Side-chain changes in a minibinder designed against a cupredoxin domain

The target was a cupredoxin domain-containing protein from an Anaerolineales bacterium.

Target sequence: MNRRQLWTGLVVACCWLCGCSAPLAARAVSLEVVGTDELRFEPAELTAPAGVTINLTFRNQGNLQHSFALLPEAADINLFTINQENFPGEIDTGQIDGGASFRLAIDSLDPGSYTYICLTPGHAAAGMVGTLLVEGQSR

Starting binder sequence: MSEAFKEFRKNLNRAKNFLIQVYVLIVLRKLGEEVPEEYYDPEPLEIVRSISDEDLEIVFKKMIEIIAAIQKLQ

Modelled complex:
Amino acid sequence: MNRRQLWTGLVVACCWLCGCSAPLAARAVSLEVVGTDELRFEPAELTAPAGVTINLTFRNQGNLQHSFALLPEAADINLFTINQENFPGEIDTGQIDGGASFRLAIDSLDPGSYTYICLTPGHAAAGMVGTLLVEGQSR
Amino acid sequence: MSEAFKEFRKNLNRAKNFLIQVYVLIVLRKLGEEVPEEYYDPEPLEIVRSISDEDLEIVFKKMIEIIAAIQKLQ
């Protein structure tokens, strides 16, 4: 039994059954956010259209480890106790060494305001927090 | 050997936490941000308050070097 043939057939059938999803996956925007030794994201505010894939590059310009982690909308978190283990989201670079970069693909988001934070201990509490504003219509 | 190594790791973790707090407090001071003191230990708070304005940038840069080196060990 060849798994490649099964996967190929399943992927094609999935695309046809979810045909409206293929146009959304074809649209993408690119965003960049930088982390610094002053425990800040630059920019601290990002904007993206709803309904597109966001190709986000996190670039650690500093010497200390940083991360980029996107909270679910309306998450109730404590910035002084949040960490890698209790983070309620799934979109996270993990710890990125100074001078390195990491690319995330964020699937289409509904319109809204989403907080991103650094999960390196102490950094979110120090203000390493930003906002991703998703604008427009999800159609 | 195992007991000595456990004590070393415990002391290393305490030192890392202390250095993180001092670093964060230096950054908050540089940025003119308020410090919610209930979240920090007394010793880091006292140390950062004792740093002169003249020395703040030098200490900040040295703290970056120290913490970055520790992060590479772990």

Binding was never measured; all structures and outcomes reported here were computed predictions.

The first variant put tyrosine in place of the binder's Glu33, a loop residue salt-bridged to target Arg40, and leucine in place of Phe60, which lay against target Asp37 from the third helix. It was predicted to bind far more loosely than the starting design, which remained the incumbent. The binder could not be placed reliably on the target, so neither change could be singled out.

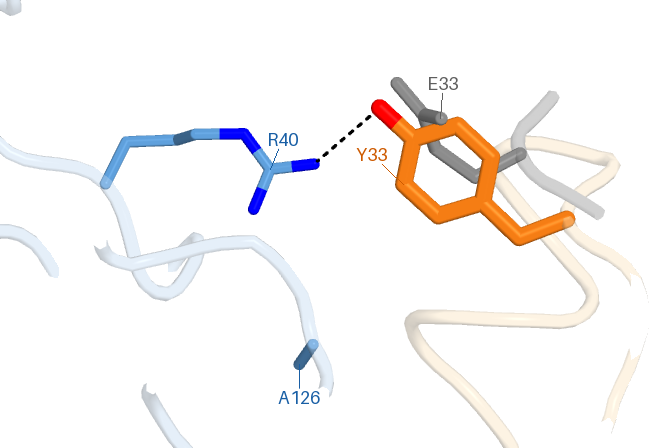
Tyrosine in place of Glu33 near target Arg40 and Ala126, with the old side chain in gray, the new one in orange and target residues in blue. In every panel, a dashed line is a polar contact in that particular model; the description keeps to bonds found in a majority of the models.

Glutamate was next tried in place of both Val27, in the binder's first helix, and Ala68, in its third. The valine had touched target Glu38 and Leu39, and the alanine target Asn63. With these changes, the binder was expected to bind much less tightly, and its position became uncertain. A carboxylate at position 27 may have been repelled by the target's acidic Asp37 and Glu38.

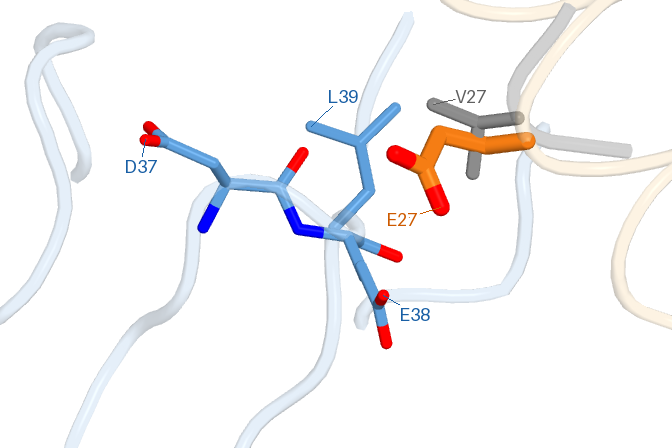
Glutamate in place of Val27, overlaid on the incumbent's pose, with target Asp37, Glu38 and Leu39.

Two changes in the binder's loop followed: proline in place of Glu33, the partner of target Arg40, and tryptophan in place of Tyr39, which rested on target Phe80. The predicted result was far worse than the incumbent, with no dependable binding arrangement. Proline restricts the backbone and tryptophan needs extra room, so either could have disturbed the loop.

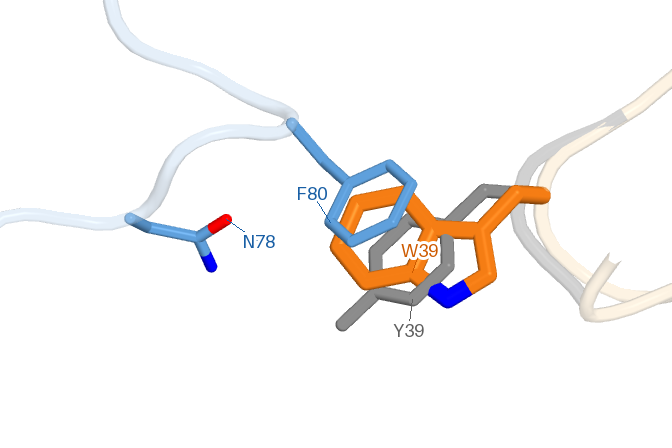
Tryptophan in place of Tyr39, overlaid on the incumbent's pose, with target Asn78 and Phe80.

Another variant carried tryptophan in place of Val24 and phenylalanine in place of Gln71. The valine, in the first helix, had fitted against target Gly122 and Ala126; the glutamine, in the third, had touched target Gln65 and hydrogen-bonded to its backbone. The predicted effect was much weaker binding. The model settled on no clear complex, perhaps because tryptophan crowded a close approach to the target backbone, or because phenylalanine could not supply the hydrogen bond.

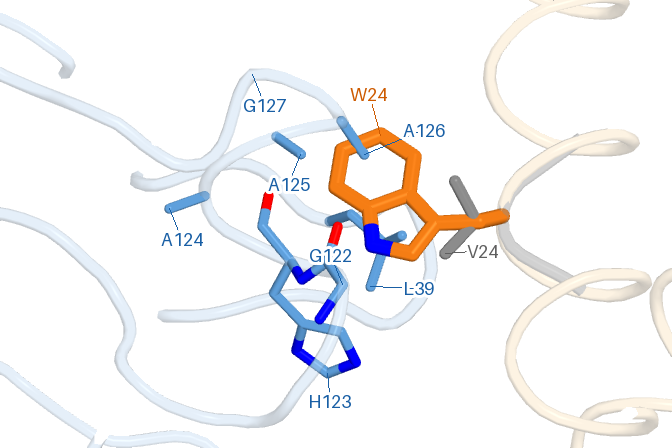
Tryptophan in place of Val24, overlaid on the incumbent's pose, with target Leu39 and the stretch from Gly122 to Gly127.

Glutamate in place of the binder's Lys30, which grazed target Glu38, was combined with lysine in place of Pro36, a loop residue lying on target Phe80. This variant's computed binding was far weaker than the incumbent's, and its pose was unresolved. Possible causes were a new negative charge beside target Glu38 and the loss of a rigid, nonpolar partner for the aromatic ring.

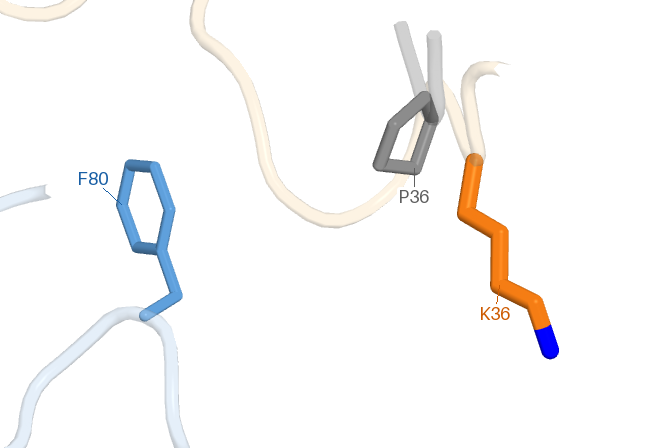
Lysine in place of Pro36, with target Phe80.

The next changes were isoleucine in place of Val27, which touched target Glu38 and Leu39, and histidine in place of Phe60, which touched target Asp37. The binder was predicted to hold the target much more loosely. Ile27 kept the valine's partners, but His60 only skimmed target Asp37 and Glu38. The binder's Glu33 lost its salt bridge, while its Tyr39 gained a hydrogen bond to target Asn78 and contact with Thr81. The smaller, more polar ring may have filled its site poorly, though the isoleucine could also have contributed.

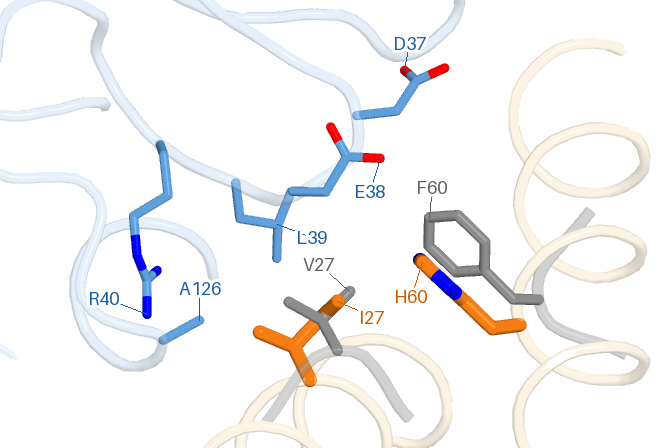
Isoleucine in place of Val27 and histidine in place of Phe60, with target Asp37, Glu38, Leu39, Arg40 and Ala126.

Arginine in place of Lys30, at the fringe of target Glu38, was paired with tyrosine in place of Ile64, which met target Asp37 and Asn63 from the third helix. With this pair, binding was expected to be far less tight. Yet Arg30 formed a salt bridge with target Glu38, and Tyr64 kept the old contacts, hydrogen-bonded to target Asp37 and reached Leu64. The binder's Phe60 lost its contact with target Asp37, possibly displaced by the tyrosine, but the contacts did not explain so large a decline.

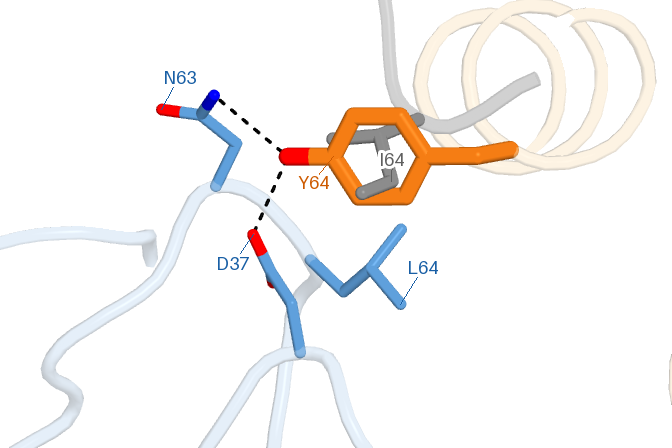
Tyrosine in place of Ile64, with target Asp37, Asn63 and Leu64.

The binder then received phenylalanine in place of Val27, next to target Glu38 and Leu39, and tryptophan in place of Ala68, next to target Asn63. In short, the prediction was much worse. No credible pose emerged, suggesting that one or both rings were too large for spaces that small side chains had occupied.

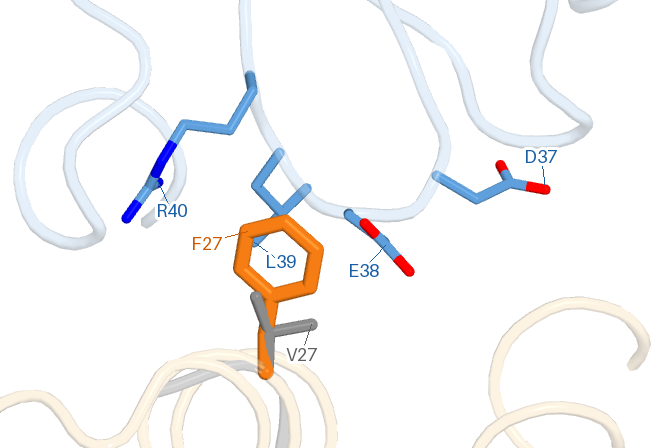
Phenylalanine in place of Val27, overlaid on the incumbent's pose, with target Asp37, Glu38, Leu39 and Arg40.

Valine in place of Tyr23 came with tyrosine in place of Phe60, the neighbor of target Asp37. From the first helix, Tyr23 had hydrogen-bonded to the backbone of target Asp37 and covered Leu39 and Leu64. The expected effect was that binding weakened. Val23 hardly reached the two leucines, although Tyr60 now bonded to the Asp37 backbone. The binder's Tyr39 engaged target Asn78 and Thr81, and its Val27 moved from target Glu38 to Ala126, while its Ile20 and Val24 lost target Pro121 and Ala126, respectively. Replacing the hydrogen bond apparently did not make up for the lost nonpolar cover.

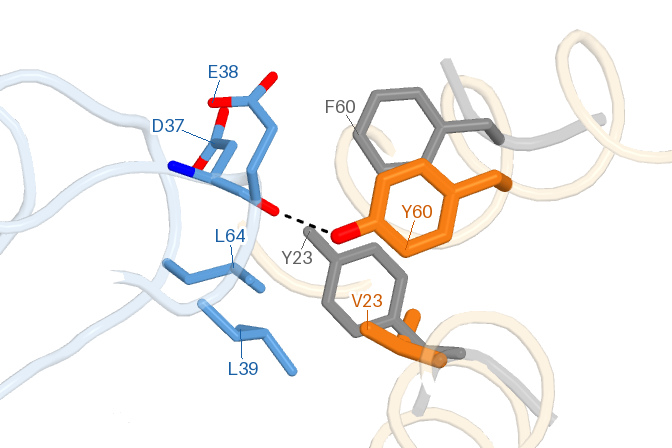
Valine in place of Tyr23 and tyrosine in place of Phe60, with target Asp37, Glu38, Leu39 and Leu64.

In the third helix, asparagine was tried in place of Ala68, which touched target Asn63, and threonine in place of Gln71, which bonded to the backbone of target Gln65. Predicted binding was about on par with that of the incumbent, and the variant was not carried forward. Asn68 hydrogen-bonded to the backbone of target Asn63, Thr71 only brushed target Gln65, and the binder's Ile64 reached target Leu64. One backbone hydrogen bond may simply have offset the loss of another.

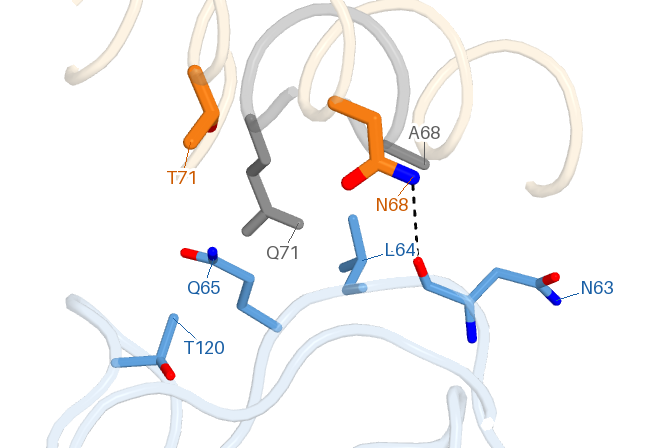
Asparagine in place of Ala68 and threonine in place of Gln71, with target Asn63, Leu64, Gln65 and Thr120.

A further variant had isoleucine in place of Leu31, a first-helix residue lying along target Arg40, and asparagine in place of Gln71, the partner of target Gln65. It was predicted to bind far more loosely and could not be positioned with confidence. Asparagine may have been too short to reach the target backbone, but threonine had been tolerated there alongside Asn68, so the altered branching at position 31 was also suspect.

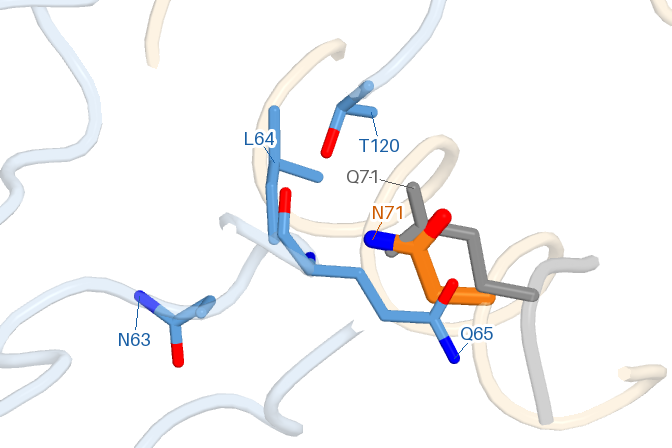
Asparagine in place of Gln71, overlaid on the incumbent's pose, with target Asn63, Leu64, Gln65 and Thr120.

Proline in place of Lys30, which lightly touched target Glu38, was tested with histidine in place of Ala68, which sat against target Asn63. The resulting binder was expected to bind much less tightly. Its placement was again indeterminate. Proline lacks the amide hydrogen needed within a helix and may have distorted the first one, while histidine may have been too bulky at position 68.

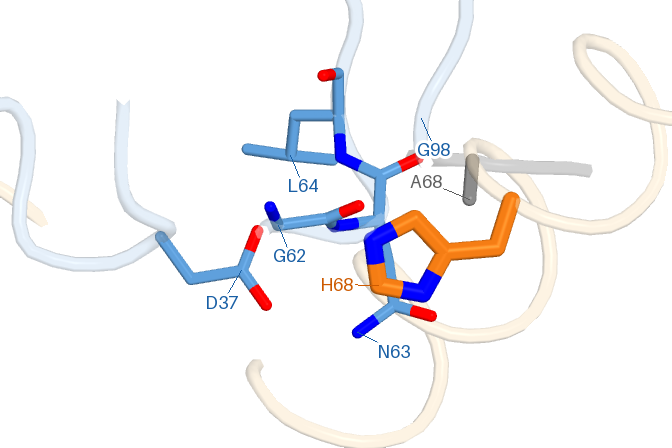
Histidine in place of Ala68, overlaid on the incumbent's pose, with target Asp37, Asn63 and Leu64.

Isoleucine in place of Leu31, beside target Arg40, was tried again, now with arginine in place of Pro36, beside target Phe80. The computed outcome was far worse. Arg36 still lay on the phenylalanine, but Ile31 made only glancing contact with target Arg40 and Ala126. The binder's Ile20, Val24 and Phe60 lost target Pro121, Ala126 and Asp37, respectively. Isoleucine branches close to the backbone and may have lacked the reach needed here, although losing the proline could also have loosened the loop.

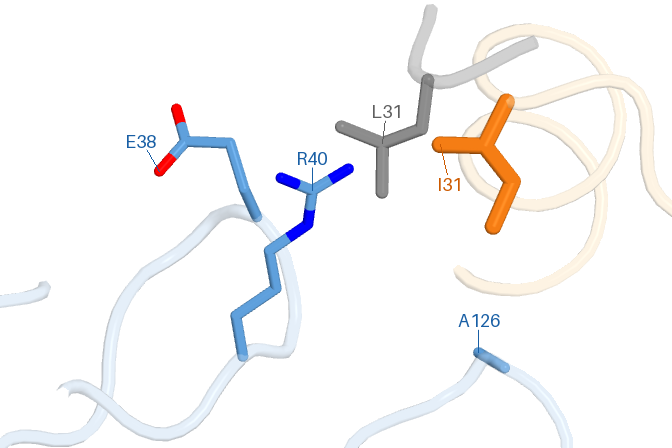
Isoleucine in place of Leu31, with target Glu38, Arg40 and Ala126.

Next came phenylalanine in place of Tyr39, on target Phe80, and glycine in place of Ala68, on target Asn63. The predicted effect was weaker binding. Phe39 kept its aromatic partner, whereas Gly68 left target Asn63 and scarcely touched Leu64. Glycine removes a packing methyl group and tends to destabilize helices, which could account for the result. The missing tyrosine hydroxyl, which reached target Asn78 in some other models, might also have mattered.

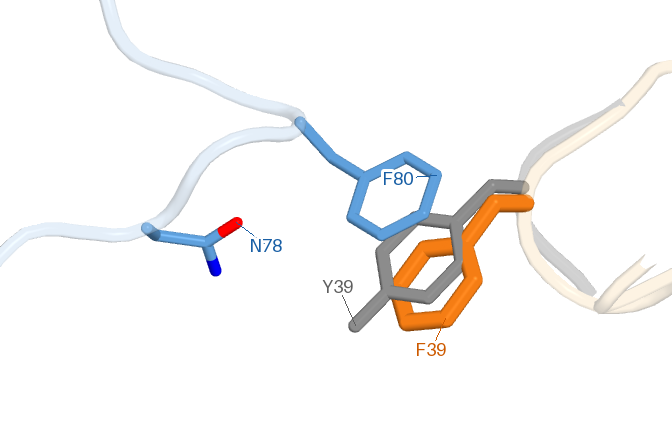
Phenylalanine in place of Tyr39, with target Asn78 and Phe80.

Tyrosine was then introduced in place of both Val24, which faced target Gly122 and Ala126, and Ala68, which faced target Asn63. This variant's modelled binding was much weaker than the incumbent's, and no trustworthy pose was found. As with the earlier aromatic residues at these positions, crowding was a plausible cause.

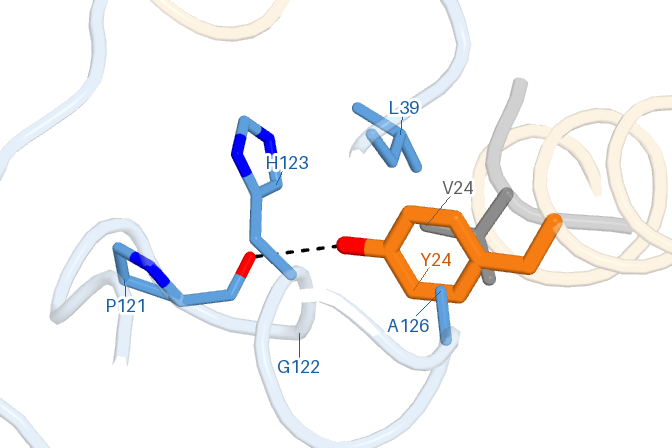
Tyrosine in place of Val24, overlaid on the incumbent's pose, with target Leu39, Pro121, Gly122, His123 and Ala126.

Lysine in place of Leu31, which lay along target Arg40, was combined with glutamate in place of Gln71, which bonded to the backbone of target Gln65. The variant was predicted to bind more tightly and became the incumbent. Lys31 stayed against target Arg40, despite their like charges, and hydrogen-bonded to the backbone of target Leu39 and Ala126. Glu71 kept the glutamine's interactions and added target Leu64. The binder's Phe60 and Ile64 gained target Glu38 and Leu64, respectively, while its Ile20, Val24 and Val27 lost target Pro121, Ala126 and Glu38. The long lysine probably helped by bridging separate stretches of target backbone, but its effect was not isolated from the glutamate's.

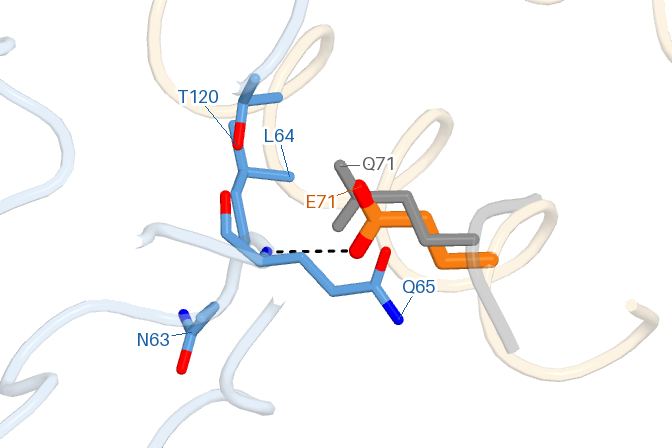
Glutamate in place of Gln71, with target Asn63, Leu64, Gln65 and Thr120.

On that background, isoleucine was put in place of Leu28, which touched target Ala126 from the first helix, and methionine in place of Glu33, which by then had no stable contact with the target. With these changes, the binder was expected to bind more tightly than the incumbent, and both were kept. Ile28 and Met33 each packed against target Ala126, and the binder's Lys31 added a hydrogen bond to the backbone of target Glu38. Exchanging an unpaired charge for a flexible nonpolar side chain may have improved the cover of Ala126, though the isoleucine could have shared in the gain.

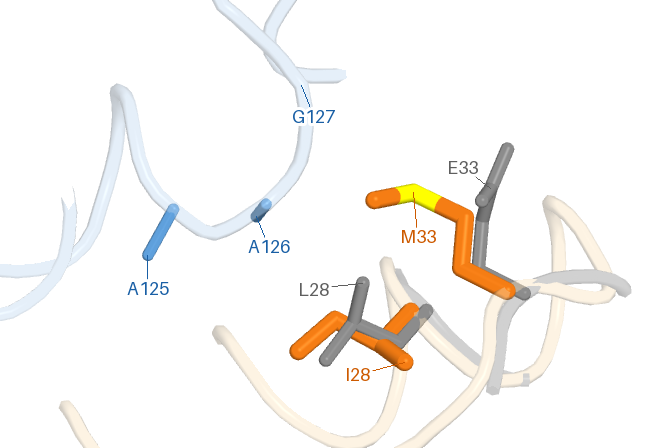
Isoleucine in place of Leu28 and methionine in place of Glu33, with target Ala125, Ala126 and Gly127.

This last variant was the best overall, with a confidently modelled interface and better predicted binding than the start. It differed from the starting design at Ile28, Lys31, Met33 and Glu71.

Final binder sequence: MSEAFKEFRKNLNRAKNFLIQVYVLIVIRKKGMEVPEEYYDPEPLEIVRSISDEDLEIVFKKMIEIIAAIEKLQ

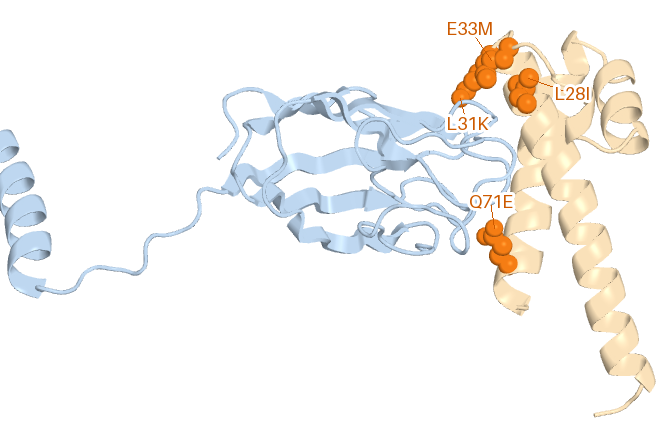
The whole final complex, with the target in pale blue, the binder in pale orange and the side chains that differ from the start as orange spheres.

Taken together, the predictions favored close nonpolar packing combined with hydrogen bonds to the target's backbone, although changes always came in pairs and individual preferences remained inferences. In the binder's first helix, they favored tyrosine at 23 to span target Asp37, Leu39 and Leu64, compact valines at 24 and 27 against target Gly122 and Leu39, and lysine at 31 to reach the backbone of target Glu38, Leu39 and Ala126. Lysine at 30 paired with target Glu38 in the final model, and target Ala126 suited nonpolar partners such as the binder's Ile28 and Met33.

In the binder's loop, the predictions favored keeping Pro36 and Tyr39 on target Phe80, with the tyrosine also bonding to target Asn78. In the third helix, they favored phenylalanine at 60 beside target Glu38, isoleucines at 64 and 67 against target Leu64, a small residue at 68 facing target Asn63, and a long polar one such as glutamate at 71 for the backbone of target Gln65. They disfavored variants with aromatic rings at binder positions 24, 27, 64 or 68, glutamate at 27 or 30 near the target's acidic loop, isoleucine at 31, basic residues at 36, or proline or glycine at the helical positions tested.